# Designing a minibinder for centromere protein M

Target, centromere protein M from Pectinidae (possibly a single domain): MTEVENESLVLKPFDKLPLLHTATILLIGSEGVGKHDLAKSIVGIDTDVSYQVRTTVRLPLPSIKETSRPRIDFVCFIVDLTNKESFNNIEESLKYIDGRYFLGRACFVALKVKNNASRCVHLEVLTSLADHCGVPILYGGLETDAESMTLARQILTMTEIAAGFKKNVSPALIDATKIAFNLL

Starting binder, 67 residues: SILKRLKVSYKDPDGEIVYVNKLVDISDEEGAKKHDELFEKYPELEFESEEEYKKLFKEFFGIDVDN

Backbone model:
Amino acid sequence: MTEVENESLVLKPFDKLPLLHTATILLIGSEGVGKHDLAKSIVGIDTDVSYQVRTTVRLPLPSIKETSRPRIDFVCFIVDLTNKESFNNIEESLKYIDGRYFLGRACFVALKVKNNASRCVHLEVLTSLADHCGVPILYGGLETDAESMTLARQILTMTEIAAGFKKNVSPALIDATKIAFNLL
Amino acid sequence: SILKRLKVSYKDPDGEIVYVNKLVDISDEEGAKKHDELFEKYPELEFESEEEYKKLFKEFFGIDVDN
């Protein structure tokens, strides 16, 4: 198969209908990377909107998933800094995502940030990849509820903006919400 | 109408888990009570398919989760 087949395998942000009043997040990550734990943390947050979190090990999506799914509004590429294969999986998956996701509809999630002793994915490698794609990196972990909820809130906020539920959000408003959370 | 939060998971046709946090509008107090009792007993409802989850909420609780 040539460029036509590769194009048909590429995940695109607007080739499906959205769910009515519902945002859809796709978490991409190797088996055991923590994508299910992160998904549970995300859906533990109640907001003004409905949403669903889907998981997959890699891109491209299987044909059955591709024909039965709604539009994917936001994509998270999950990397465990202590697991080189999790990074290789994401690097390969990036060949199957449309560049329009890099315009505020995707991020990297770097896990096991505090485990310097077991780190085998150099941060410089990940930041170079993220800079090339033009997408942010969320750093954190899933070891405590506080860490998990921090990542989950960040992902959900980005998703609501990408899905069009939170238009005209200013940096000043974002800073105000950070101050309020510091008082908790 | 009474807004309630529905938190479930189901398996897609490929066997991957879909996690749902959906606002649903329940038309009467009896349905809202049944919803609260269900989730008090089963805070993490898991379904083998999307069809099973939709069927339960439609047939037993009068909730159309596609709205």

The target site comprises a strand (S50 to T56), a helix bearing H36, A39, K40, V43 and G44, and loops around D46 and K65. The binder's second strand (positions 16 to 26) pairs with that target strand. Its first strand (4 to 12) reaches target D46, and the turn between them meets the K65 loop.

All structures and effects on binding here come from prediction, not experiment. Replacements are always in the binder, and each design is built on and compared with the current lead, initially the starting binder.

## Design 1

Problem: Is Y10M/K22F/L23S likely to strengthen binding?

Solution: No, it probably weakens it. Methionine cannot make Y10's hydrogen bond to target R54, which may outweigh F22's added packing on target Y51. S23 keeps the backbone hydrogen bond to target S50.

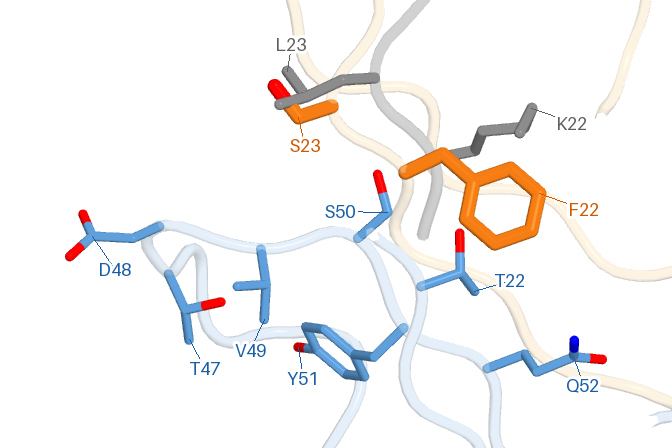
K22F and L23S near target S50 and Y51, with old side chains gray, new ones orange and target residues blue. Each close-up shows one of several predicted models, with close polar atoms joined by dashes; the text counts only contacts that most of the models share.

## Design 2

Problem: Characterise the effect of K7R/D12E/N21F on binding.

Solution: Unfavourable: binding is predicted to suffer. R7 adds hydrogen bonds to the target helix backbone, and E12 a salt bridge to target R54. However, F21 packs against target D46 where N21 hydrogen-bonded, and binder R5 loses its salt bridge there. The ring may crowd this polar corner.

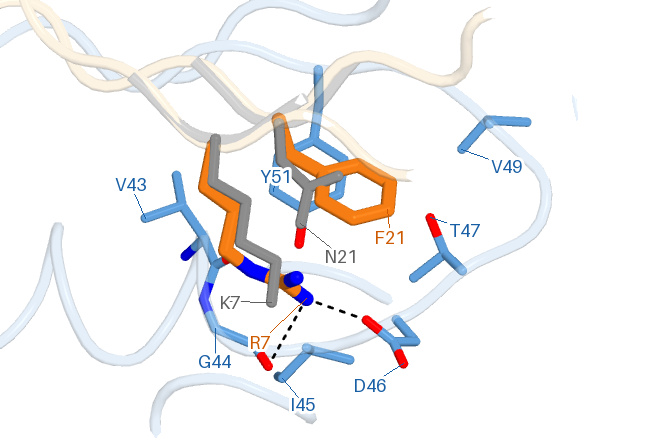
N21F and K7R beside target V43, D46 and Y51.

## Design 3

Problem: Sort D12R/Y19R/K22L/L23I into one of three bins: stronger binder, weaker binder, or no change.

Solution: A much weaker predicted binder. R12 gives up the salt bridge to target K65 and sits near positive target R54, while R19 loses the hydrogen bond to target H36. The binder shifts, plausibly through charge repulsion, and I23's new contacts do not compensate.

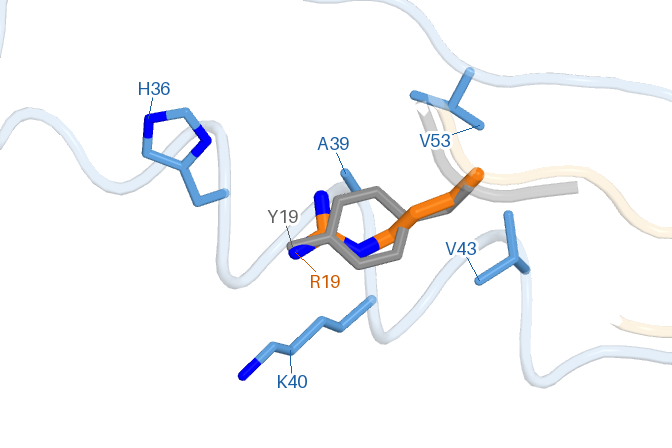
Y19R near target H36, K40 and V43, with the old binder laid onto the new pose.

## Design 4

Problem: Does binding survive P13E/E16D/Y19H intact?

Solution: Yes, it is predicted to stay about the same. H19 loses contact with target H36 and A39, but its ring still packs on target K40 and V43. D16 trades a hydrogen bond to target T55 for a salt bridge to target K65, so gains and losses may cancel.

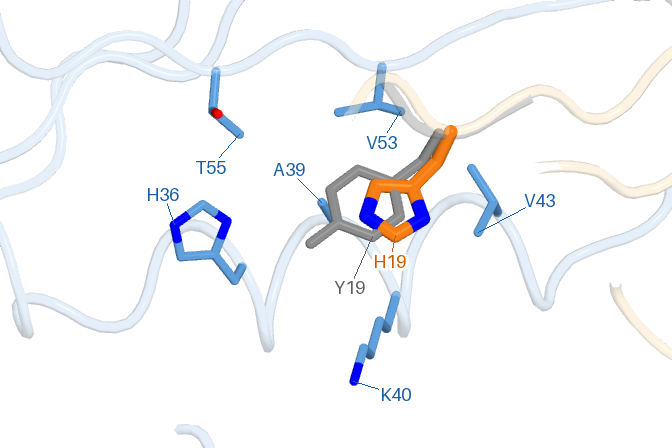
Y19H beside target H36, K40 and V43.

## Design 5

Problem: Is I17Q/V18W/Y19S likely to strengthen binding?

Solution: No, it probably weakens it greatly, and no reliable placement emerges. In the current lead, I17 and Y19 contact the target helix while V18 rests on target Q52 and R54. Removing hydrophobic surface from one face of the strand while enlarging the other may spoil the fit.

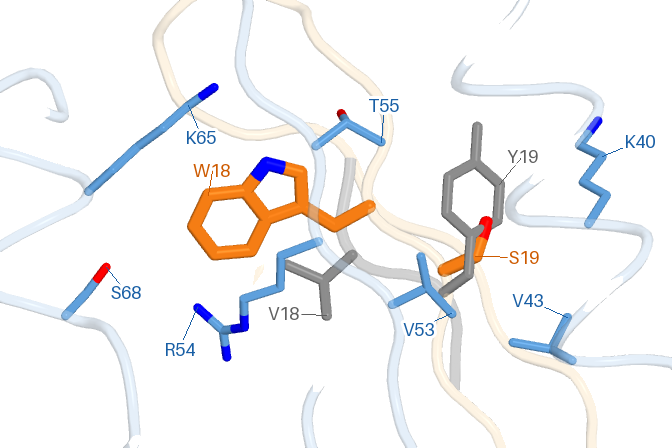
Y19S and V18W near target K40, V43 and R54.

## Design 6

Problem: Characterise the effect of K7R/E16N/N21S on binding.

Solution: Favourable: predicted binding improves, and this becomes the current lead. R7 keeps the salt bridge to target D46 and adds hydrogen bonds to the backbone of target V43 and G44. S21 loses asparagine's side-chain hydrogen bonds but preserves strand pairing. N16 packs on target T55, which now also pairs with binder I17.

Design 2 also contains R7, so its benefit, if any, seems to depend on the accompanying replacements.

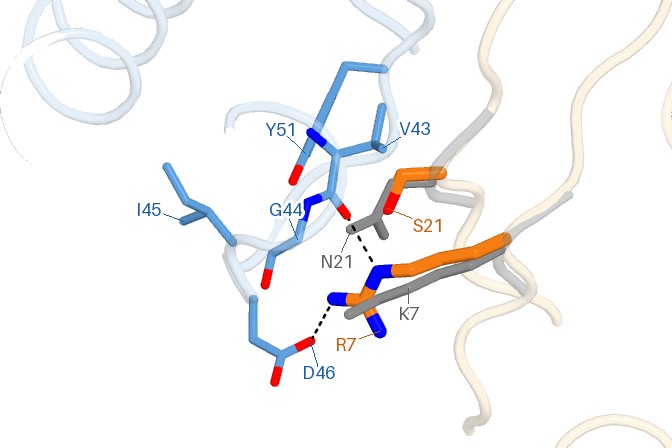
N21S and K7R beside target V43, G44, D46 and Y51.

## Design 7

Problem: Is D14N/S27P/L45P a stronger binder, a weaker binder, or unchanged?

Solution: Essentially unchanged in the prediction. N14 still packs on target P62 and removes a negative charge near target E66, but loses a hydrogen bond to the backbone of target S63. Neither proline makes steady target contact.

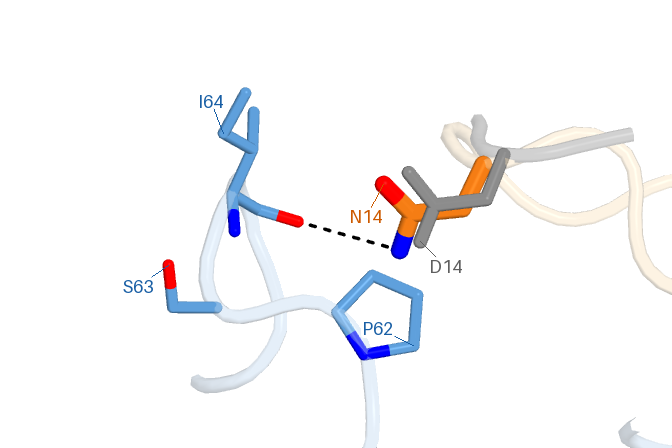
D14N beside target P62, S63 and I64.

## Design 8

Problem: Does binding survive P13S/D14L/N16T/V18Q intact?

Solution: No, it is predicted to weaken sharply. L14 packs more widely on the target loop, but S13 and T16 only graze the target, and Q18 leaves target Q52. Binder I17 loses its hold on target H36 and T55, suggesting that this end of the strand pairing frays.

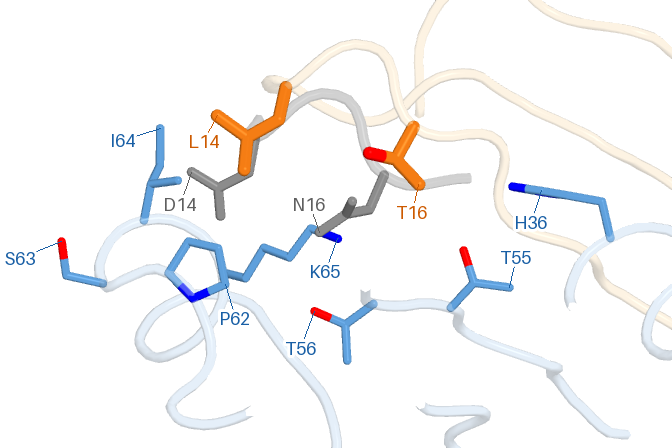
D14L and N16T near target T55, P62 and K65.

## Design 9

Problem: Is R5A/D12N/N16Y/V20L likely to strengthen binding?

Solution: No, it probably weakens it severely. Alanine cannot supply R5's salt bridge to target D46 or its hydrogen bonds to the backbone of target T47 and V49, a plausible cause. Y16 moves from target T55 to T56, L61 and P62, while N12 and L20 remain marginal contacts.

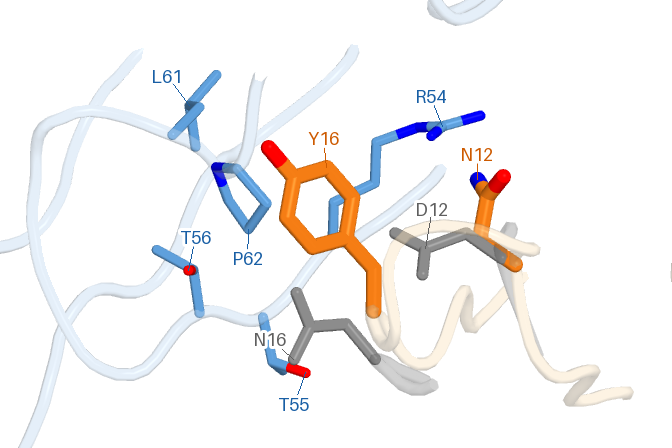
N16Y and D12N near target R54, T55 and P62.

## Design 10

Problem: Characterise the effect of R7Y/V18Y/E44D on binding.

Solution: Strongly unfavourable: predicted binding suffers, and the binder's position becomes uncertain. Tyrosine lacks the charge that R7 offers target D46, and Y18 may be too bulky beside target Q52 and R54. Binder E44, in a loop, only brushes target K40, so shortening it seems less important.

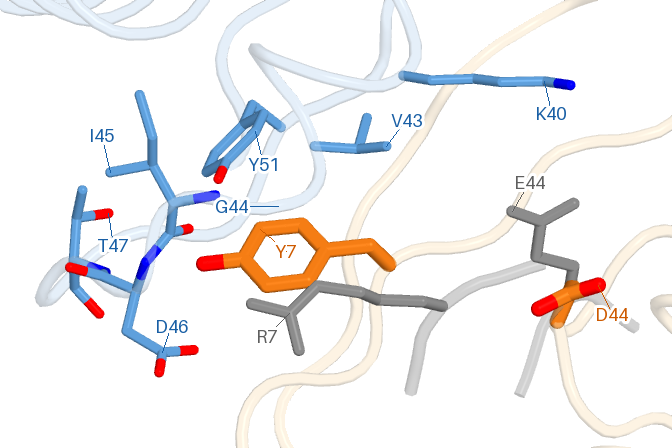
R7Y and E44D near target K40, G44 and D46, laid onto the earlier design's pose.

## Design 11

Problem: Which bin fits V18S/Y19W/S21G: stronger, weaker, or no change?

Solution: Much weaker, by prediction. W19 keeps tyrosine's packing but not its hydrogen bond to target H36. S18 and G21 shed side-chain packing, and binder R5 and R7 lose their salt bridges to target D46. Backbone pairing at 19 and 21 persists, but apparently is not enough.

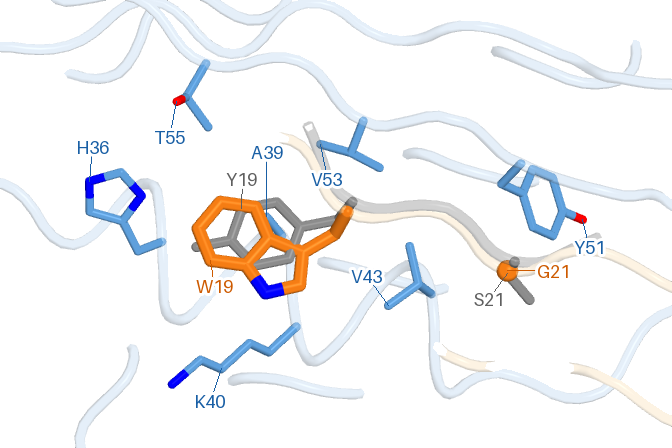
Y19W and S21G beside target H36, V43 and Y51.

## Design 12

Problem: Does binding survive Y10L/D14L/Y19Q/K22H intact?

Solution: No, a large loss is predicted. Lacking a ring, Q19 loses contact with target H36, K40 and T55. L10 and H22 make little or no contact. As in design 8, which shares L14, binder I17 comes unpaired from target T55, though leucine's role is not isolated.

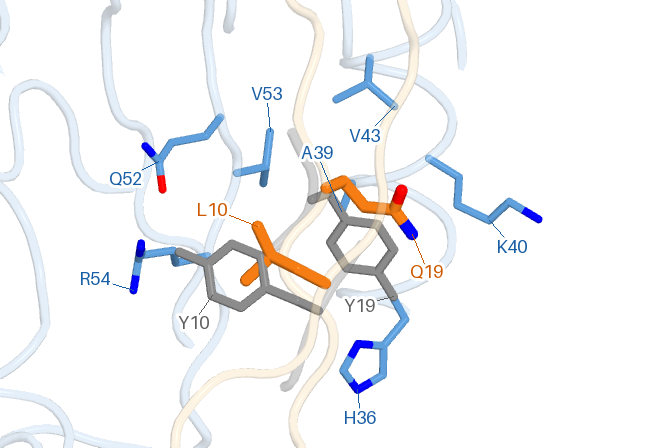
Y19Q and Y10L near target H36, K40 and R54.

## Design 13

Problem: Is D14N/I26V/F39M/E44L likely to strengthen binding?

Solution: Yes, likely, and this becomes the current lead. L44 packs on target K40, whose long hydrocarbon stem can suit leucine. N14 again removes the charge near target E66, but design 7 shows no gain with it. That points towards L44 or indirect effects of V26 and M39, which lack steady target contact.

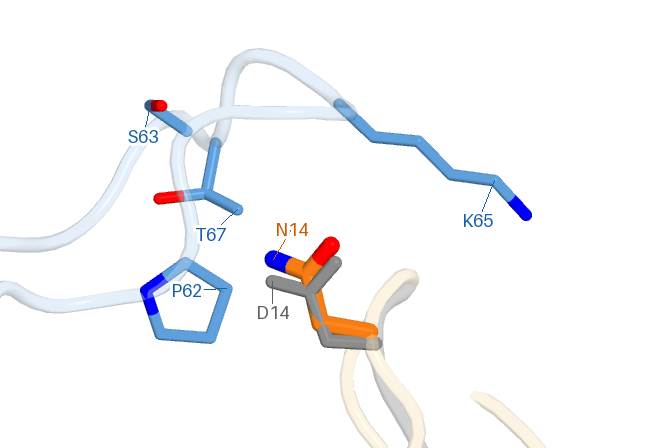
D14N near target P62, S63 and K65.

## Design 14

Problem: Characterise the effect of K4R/H35F/F60E on binding.

Solution: Favourable: modelled binding improves, giving a new current lead. Position 4 lies on the first strand and the others in helices, all without steady target contact. Elsewhere, binder R7 regains its hydrogen bond to target G44, and Y19 and K22 regain packing. The replaced residues' own contacts do not explain the gain.

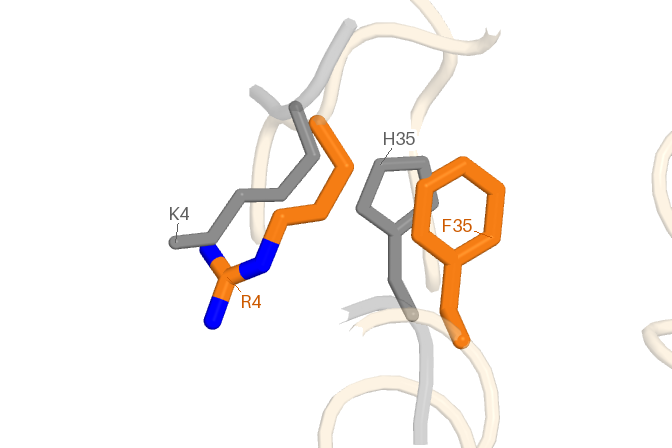
K4R and H35F, with no target residue close enough to draw.

## Design 15

Problem: Sort R7S/Y19Q/L23H as a stronger binder, a weaker binder, or no change.

Solution: A far weaker predicted binder, with no dependable placement. The replacements remove the charge facing target D46, the ring against the target helix, and the leucine resting on target D48 and V49. Any of these could contribute.

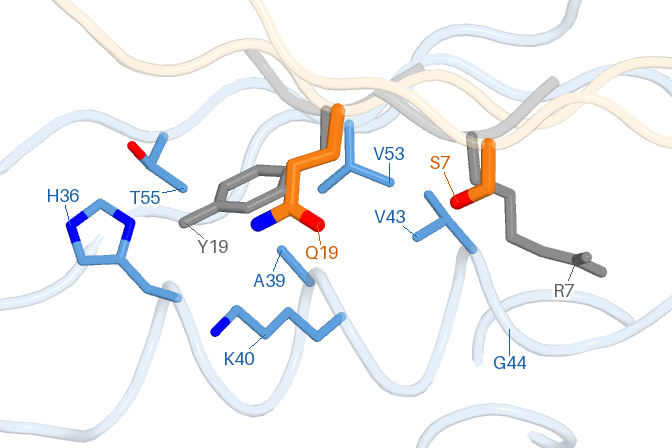
Y19Q and R7S near target H36, V43 and G44.

## Design 16

Problem: Does binding survive N14Y/Y19D/L23D/L44E intact?

Solution: No, predicted binding falls steeply and the binding geometry is unresolved. Acids replace side chains that pack on the target helix (Y19, L44) and beside acidic target D48 (L23). Lost packing and repulsion are plausible causes, while Y14's effect near target P62 is unknown.

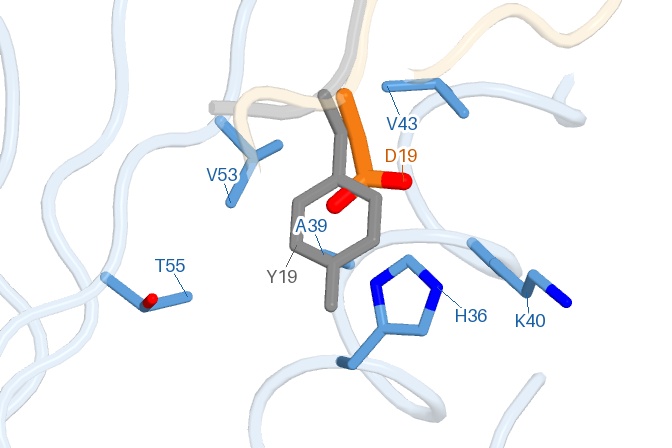
Y19D near target A39, K40 and V43.

## Design 17

Problem: Is P13E/V20R/L44Y likely to strengthen binding?

Solution: No, it probably weakens it greatly. E13, tolerated in design 4, still packs on target K65. R20 now packs on target Q52, while Y44 largely loses leucine's contact with target K40. These modest changes do not fully explain so large a drop.

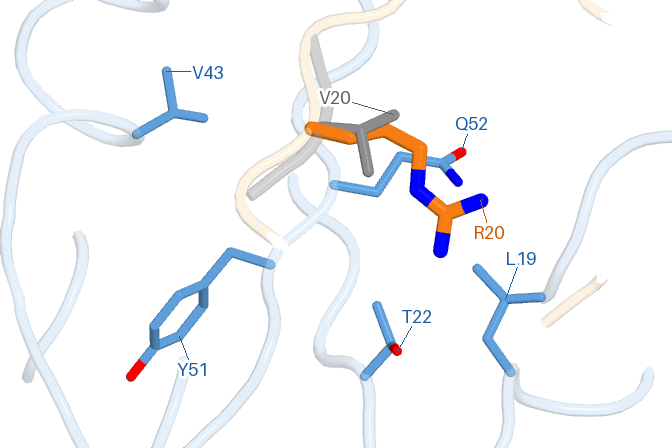
V20R near target V43, Y51 and Q52.

## What the target wants

The best design is design 14, which also carries the replacements of designs 6 and 13. It is predicted to bind far better than the start, with a confidently modelled interface.

Final binder: SILRRLRVSYKDPNGNIVYVSKLVDVSDEEGAKKFDELMEKYPLLEFESEEEYKKLFKEEFGIDVDN

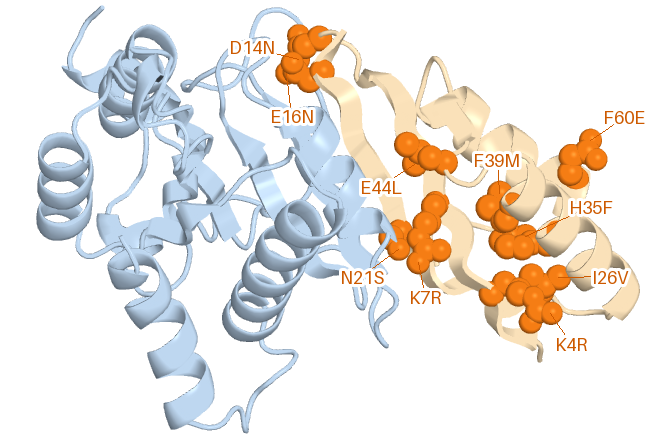
The final complex, with the target pale blue, the binder pale orange and side chains that differ from the start as orange spheres.

The predictions favor a binder strand whose backbone hydrogen-bonds to target T55, V53, Y51 and S50 through positions 17, 19, 21 and 23. Along it, they favor tyrosine at 19 against the target helix (histidine is tolerated in one design), compact valines at 18 and 20, serine at 21, and hydrophobic I17 and L23.

Around that strand, they favor arginines at 5 and 7 facing target D46 and nearby backbone oxygens, asparagines at 14 and 16, and leucine at 44 against target K40.

They disfavor losing either arginine, losing the ring at 19, large rings at 18 or 21, positive charge at 12 beside target R54, and acid at 23 beside target D48. Because every design combines replacements, each single-position preference remains an inference.